Designing a minibinder for a calmodulin-related protein

The target is a calmodulin-related protein from Anaeramoeba flamelloides.

Target sequence: MSLTNEQKENFRQSFNQFDQDGNGTIDAKELKDVFHKMGNPVTDEVVKNMIESADLDKSGTVDFDEFCKMMIKYEEQGREQALKQAFTMFDTDNSGFLEEGEIKNAMEKLGNTVTIEQVKEMIKQVDTDSDGKVSYEEFKKMM

Starting binder sequence: NKELEETKKRVAKNRLRAVMAQGVYEVLKNEFVEKIENNELDKESKRDELGMVMYDFGFFMKAEETLEESIELYKKLQ

Predicted starting complex, target first:
Amino acid sequence: MSLTNEQKENFRQSFNQFDQDGNGTIDAKELKDVFHKMGNPVTDEVVKNMIESADLDKSGTVDFDEFCKMMIKYEEQGREQALKQAFTMFDTDNSGFLEEGEIKNAMEKLGNTVTIEQVKEMIKQVDTDSDGKVSYEEFKKMM
Amino acid sequence: NKELEETKKRVAKNRLRAVMAQGVYEVLKNEFVEKIENNELDKESKRDELGMVMYDFGFFMKAEETLEESIELYKKLQ
Repeated sequence: MSLTNEQKENFRQSFNQFDQDGNGTIDAKELKDVFHKMGNPVTDEVVKNMIESADLDKSGTVDFDEFCKMMIKYEEQGREQALKQAFTMFDTDNSGFLEEGEIKNAMEKLGNTVTIEQVKEMIKQVDTDSDGKVSYEEFKKMM
Repeated sequence: NKELEETKKRVAKNRLRAVMAQGVYEVLKNEFVEKIENNELDKESKRDELGMVMYDFGFFMKAEETLEESIELYKKLQ
């Protein structure tokens, strides 16, 4: 399955987030460092398992070709389900909509300080039917 | 002025998108790490879920970059 030039550029930008020394591959140390920078330290064993599962040529690293194969498979076959799962976690009352309180709570849980007025303005920018809420369709459009 | 207000609205939209992207990434990453630690995934499933986590980490990082660019533009217009 071939990639478009736009897909390759997007995947290269994402790959570069992991390939910190620019050597063209992602090793266990680089992956661990990325998780650590995001405040989610993982053990060496967990990272080793991650690399081993992605390492099709058994080099001990993930190269750009392997990375792209994982990205395209997820984009085509799994991402919509993942987005639905995440939306359900934000929509704590299962209404099918994210209300200002749910968005504020989610933002604060993720380490973001916001006022309800700021959240209302954010919702207004994506809320096509002006009901003051974010539907799954509006959420999906942002993603 | 009109440009300042439009940029302010763009910052708000970009911030919501960045936070939602962060949430998607965090959900996927936390579940993947938990499944790895509990030995709940076979090799193919580990590769699939690593791809999910890496994809949405990249999307989140791009959303943050876009947000920061819009914030810088807003500051310049003030």

All structures and binding effects here are computed predictions that only experiments could confirm.

What does Lys29Pro do to the binder's first helix, where the lysine rests on target Phe35 and hydrogen-bonds to target Asn40? Predicted affinity decreases sharply, and the starting design remains the parent sequence. No reliable bound structure emerges. Proline lacks the backbone NH that a helix needs, so it probably distorts this one.

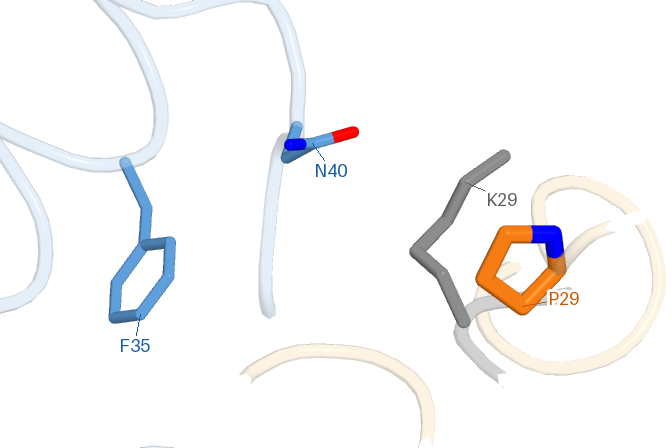
Lys29Pro beside target Phe35 and Asn40, with the old side chain gray, the new one orange and target residues blue. Each close-up shows one of several predicted models, with close polar atoms joined by dashes; the discussion ignores those that don't recur across predictions.

How does Gly58Ser fare in the second helix, where the glycine just grazes target Ser14? It is predicted to be harmless but no help, and is not kept. Serine hydrogen-bonds to target Ser14 and Gln17, bonds that may do little more than replace those with water.

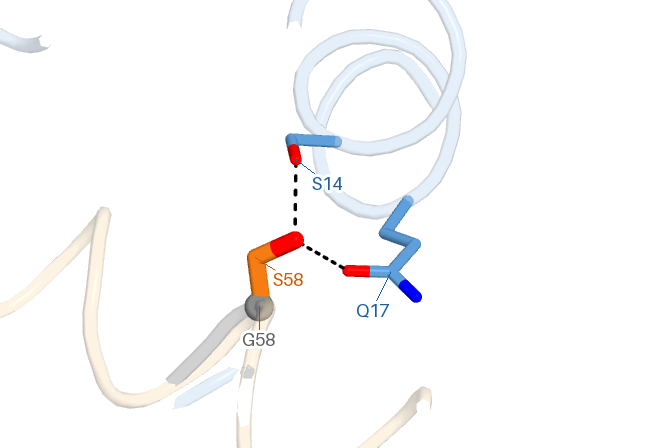
Gly58Ser with target Ser14 and Gln17.

What about Lys43Arg with Asp56Ser, when Lys43 lies against target Ser53 and Asp56 bonds to target Tyr74 and Arg79? Predicted affinity holds steady, so the parent sequence stays. Arginine hydrogen-bonds to the target backbone at Glu52 and Asp55, while serine finds no lasting partner. Either the lost salt bridge to Arg79 matters little or the mutations offset each other.

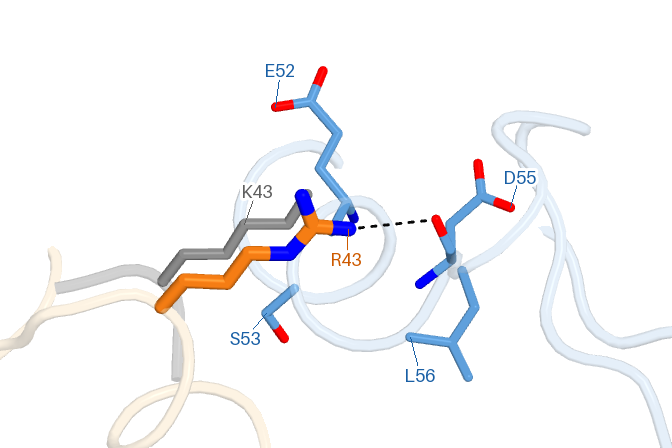
Lys43Arg with target Glu52, Ser53, Asp55 and Leu56.

What happens with Met20Tyr and Asp56Glu, given that Met20 sits on target Phe90 and Phe139, and Asp56 engages target Tyr74 and Arg79? There is no clear predicted change, and neither is retained. Glutamate preserves the aspartate's contacts. Tyrosine also reaches target Leu98, Val134 and Met142, but burying its hydroxyl in this oily pocket may cancel the benefit.

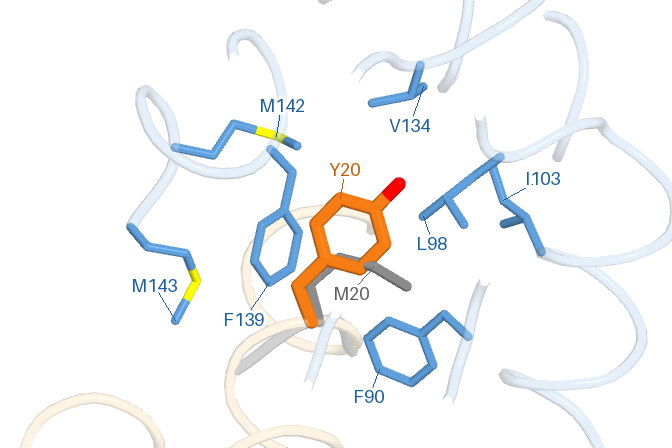
Met20Tyr among target Phe90, Leu98, Val134, Phe139 and Met142.

Does Ala12Met matter, where the binder's alanine touches target Glu121 and Met122? The variant is predicted to be neutral and is set aside. Methionine meets the same residues, suggesting that its extra length finds no pocket to fill.

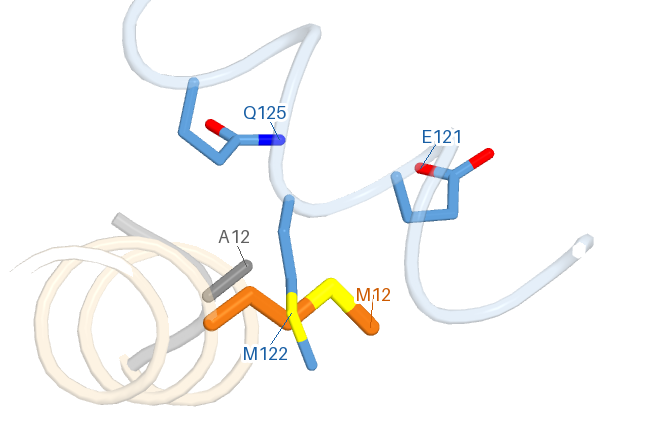
Ala12Met near target Glu121, Met122 and Gln125.

What follows from Lys29Phe, which replaces the lysine against target Phe35 and Asn40? Predicted affinity increases, and this variant becomes the parent sequence. The ring gives up the hydrogen bond to Asn40 but still lies against both residues and now reaches target Val42. This largely nonpolar patch seems to suit phenylalanine better than a charged side chain.

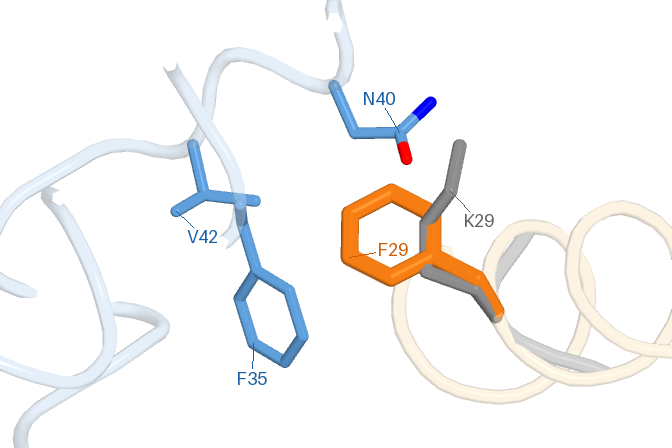
Lys29Phe with target Phe35, Asn40 and Val42.

What is the effect of Lys46Ala, where the lysine hydrogen-bonds to target Asn49 and leans on target Ser53? The mutation is predicted to be harmless, though with no gain it is not adopted. Alanine merely brushes Ser53, so the lysine's polar contacts appear dispensable.

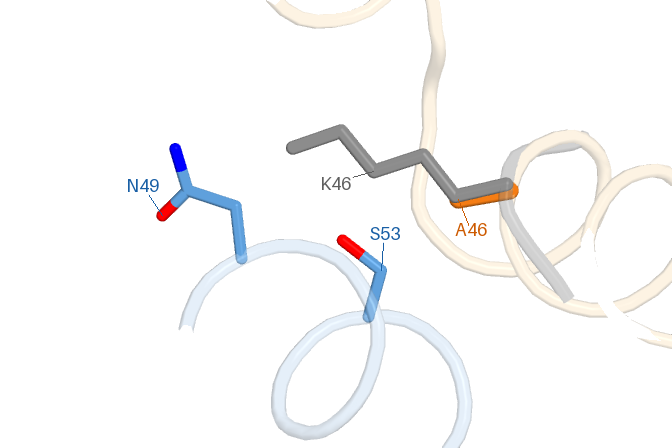
Lys46Ala with target Asn49 and Ser53.

And Arg17Gly, which removes a binder side chain resting on target Met142? Predicted affinity is about the same, leaving the parent sequence in place. Glycine hardly meets target Met142 and Met143, but binder Met20 now touches Met142, which may compensate.

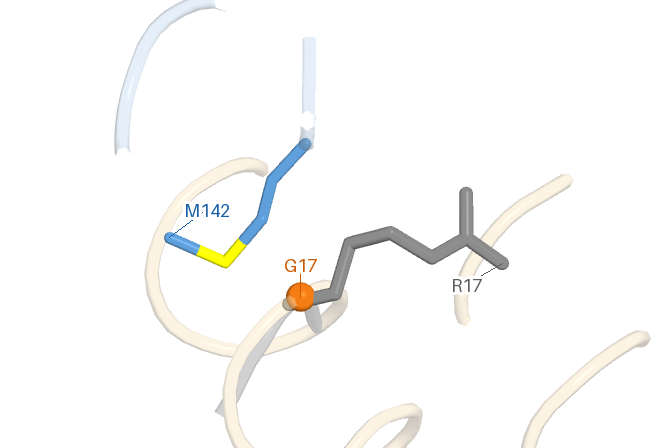
Arg17Gly next to target Met142.

How do Tyr25Lys and Val33Phe act together, when Tyr25 contacts target Phe35 and Asn40, and Val33 skims target Val42 and Met50? The predicted result is a draw, and neither goes forward. Lysine hydrogen-bonds to target Asn40 and the backbone of target Met38, while phenylalanine settles on target Val42 and Val46. Binder Ile36 meanwhile loses touch with target Val46 and Met50, so packing may simply have been traded.

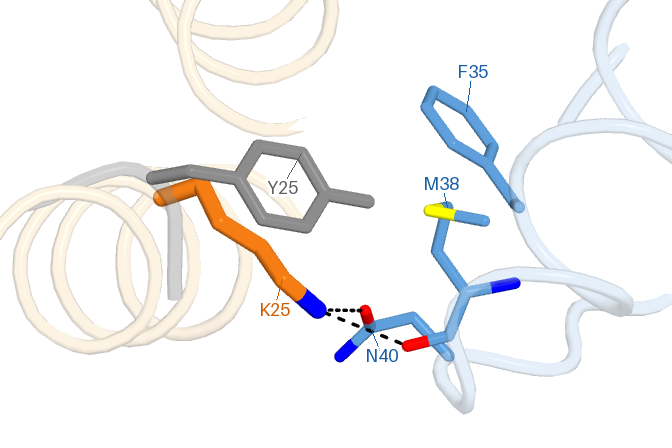
Tyr25Lys with target Phe35, Met38 and Asn40.

What comes of Glu31Leu with Arg47Gln, where Glu31 hydrogen-bonds to target Gln85 and Arg47 lies along target Ser53, Ala54 and Met70? Predicted affinity hardly moves, and the parent sequence stands. Leucine rests on Gln85, and glutamine keeps Ser53 and Met70. Neither original charge looks essential.

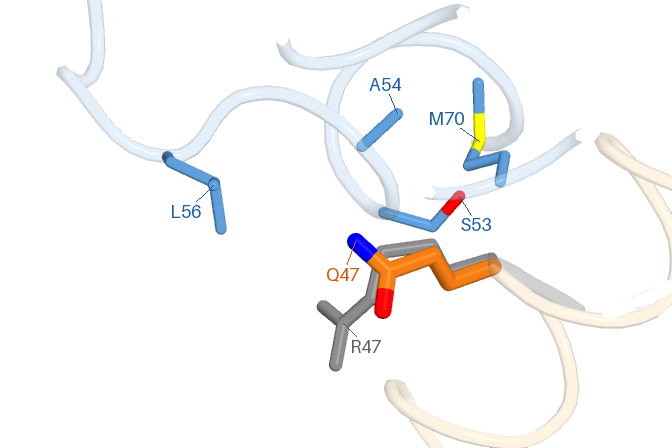
Arg47Gln with target Ser53, Ala54, Leu56 and Met70.

What if Lys9Leu is paired with Phe29His, altering the lysine on target Gln125 and the ring on target Phe35, Asn40 and Val42? The pair brings a large predicted loss and is discarded. The complex is too uncertain to read contacts from. A polar histidine may suit the nonpolar patch poorly, but the starting design tolerated lysine there, and Lys9Leu could share the blame.

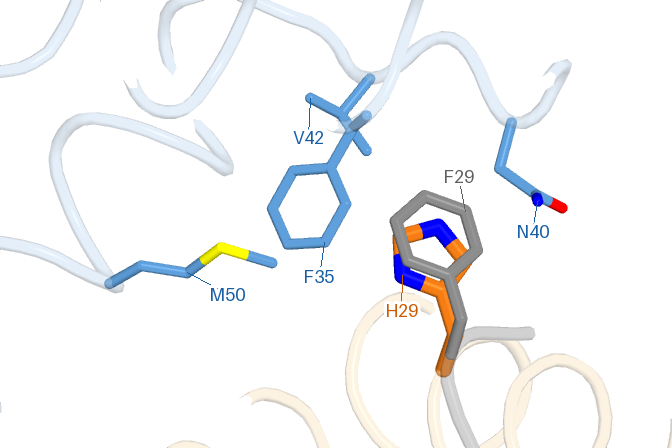
Phe29His with target Phe35, Asn40, Val42 and Met50.

How does the binder respond to Met20Phe and Asp48Phe, with Met20 on target Phe90 and Phe139, and Asp48 salt-bridged to target Lys73? The result is a predicted gain, and both enter the parent sequence. Phe20 keeps the methionine's partners and adds target Leu98, Ile103, Val134 and Met142, filling the pocket much as tyrosine did but without a hydroxyl. Phe48 trades the salt bridge for packing against target Lys73, Tyr74 and Gln77. Both plausibly bury more nonpolar surface, and the credit cannot be divided.

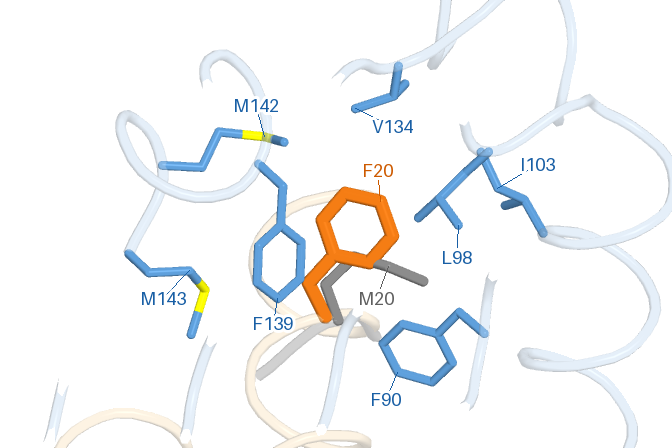
Met20Phe among target Phe90, Leu98, Ile103, Val134, Phe139 and Met142.

What do Val27Leu and Phe57Leu bring, when Val27 touches target Met89 and Phe57 sits against target Gln17, Phe18, Val34 and Met38? Together they are predicted to be helpful, and the parent sequence takes both. Leu27 extends to target Gln85 and Ala86. Leu57 exchanges Gln17 for target Phe35, while binder Met54 gains target Leu31 and binder Met61 gains target Phe18 and Val34. The smaller residue may let its neighbors nestle closer, although either mutation could be responsible.

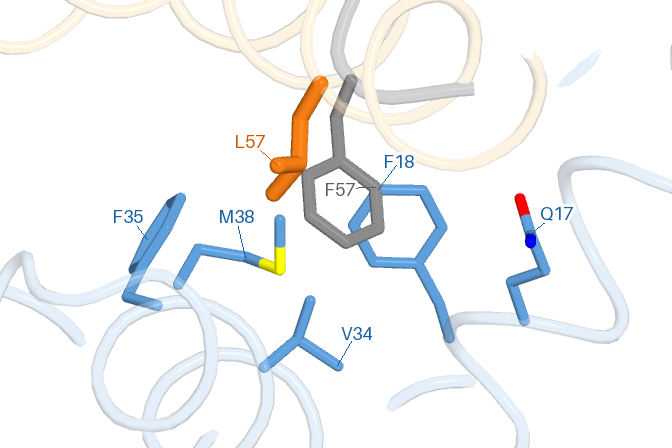
Phe57Leu with target Gln17, Phe18, Val34, Phe35 and Met38.

Do Arg17Lys and Glu44Gln make a difference, where Arg17 touches target Met142 and bonds to its backbone, and Glu44 pairs with target Lys73? Predicted affinity is essentially unchanged, and they are left out. Lysine stays on Met142 without the hydrogen bond, and glutamine scarcely reaches Lys73. Both polar links seem to contribute little.

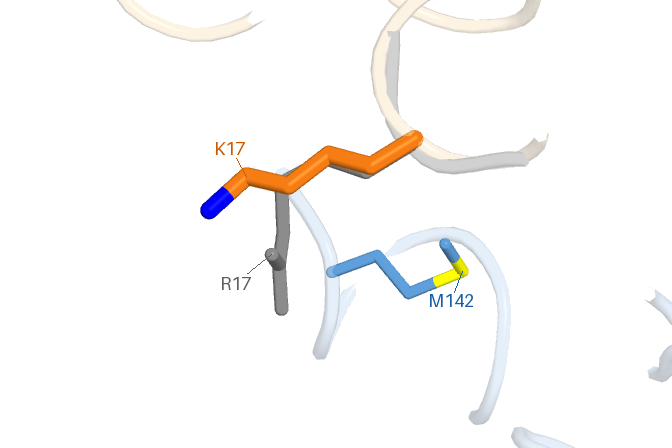
Arg17Lys next to target Met142.

Where do Ala21Val and Met54Arg lead, given that Ala21 grazes target Met143 and Met54 lies among target Phe18, Leu31 and Phe67? They are predicted to be very harmful and are dropped. Valine rests on Met143, while arginine keeps Phe18 and Phe67 but loses Leu31. Burying a charge in this hydrophobic pocket is the likeliest cause, though crowding by valine cannot be excluded.

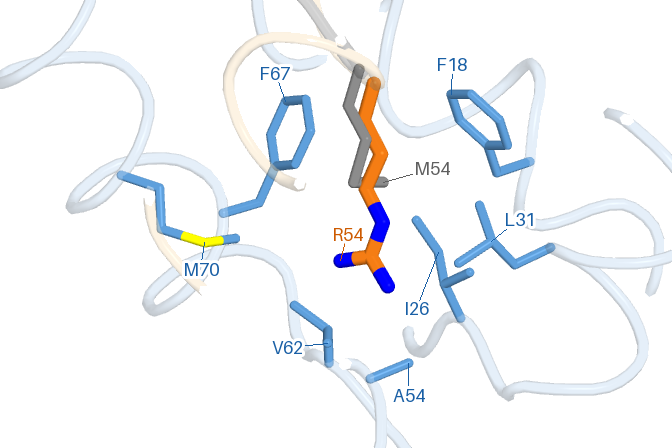
Met54Arg among target Phe18, Ile26, Leu31, Phe67 and Met70.

What about Phe29Tyr with Leu57His, when Phe29 covers target Phe35, Asn40 and Val42, and Leu57 contacts target Phe18, Val34, Phe35 and Met38? Predicted affinity decreases steeply, so the parent sequence is retained. No dependable binding arrangement is found. Each mutation brings a polar group to a mostly nonpolar surface, and either or both could explain the loss.

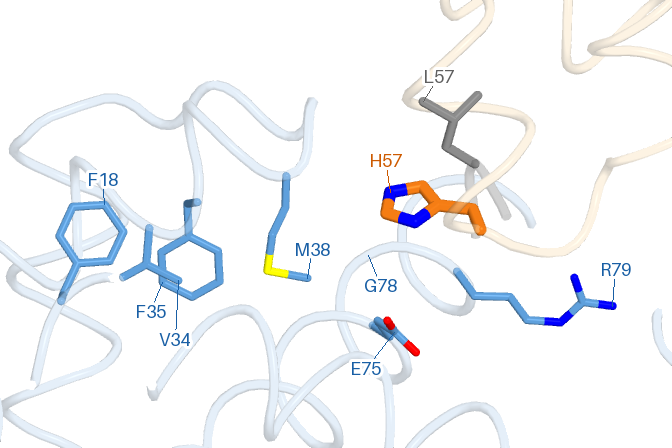
Leu57His with target Phe18, Val34, Phe35 and Met38.

The best design overall carries Met20Phe, Val27Leu, Lys29Phe, Asp48Phe and Phe57Leu. It shows a large predicted gain over the start, with a confidently modelled interface.

Final binder sequence: NKELEETKKRVAKNRLRAVFAQGVYELLFNEFVEKIENNELDKESKRFELGMVMYDLGFFMKAEETLEESIELYKKLQ

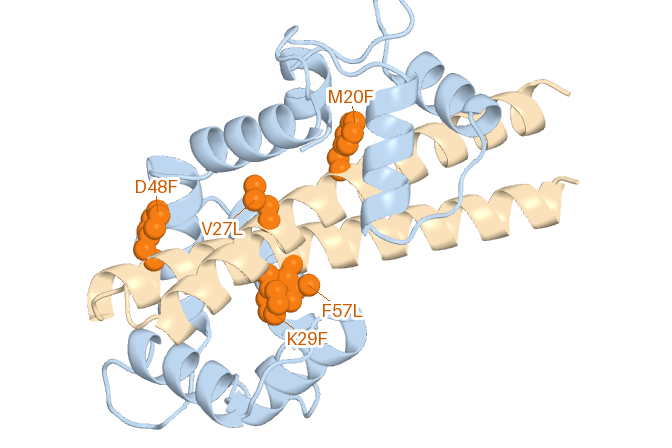
The whole final complex, with the target pale blue, the binder pale orange and side chains that differ from the start as orange spheres.

What does this target want from a binder? The predictions favor well-fitted hydrophobic side chains on both helices. On the first, they favor phenylalanine at 29 against target Phe35 and Val42, the only gain traced to a single mutation, along with phenylalanine at 20 in the pocket by target Phe90 and Phe139, and leucine at 27 beside target Met89. On the second, they favor phenylalanine at 48 by target Tyr74, and methionine at 54 and leucine at 57 around target Phe18. Binder Leu16, Val24 and Tyr55 also pack extensively but were never varied.

Changing the polar contacts at binder positions 17, 43, 44, 46, 56 and 58 makes little predicted difference. The predictions argue against proline at 29 and, less certainly because those mutations came in pairs, against arginine at 54, histidine at 57, and histidine or tyrosine at 29.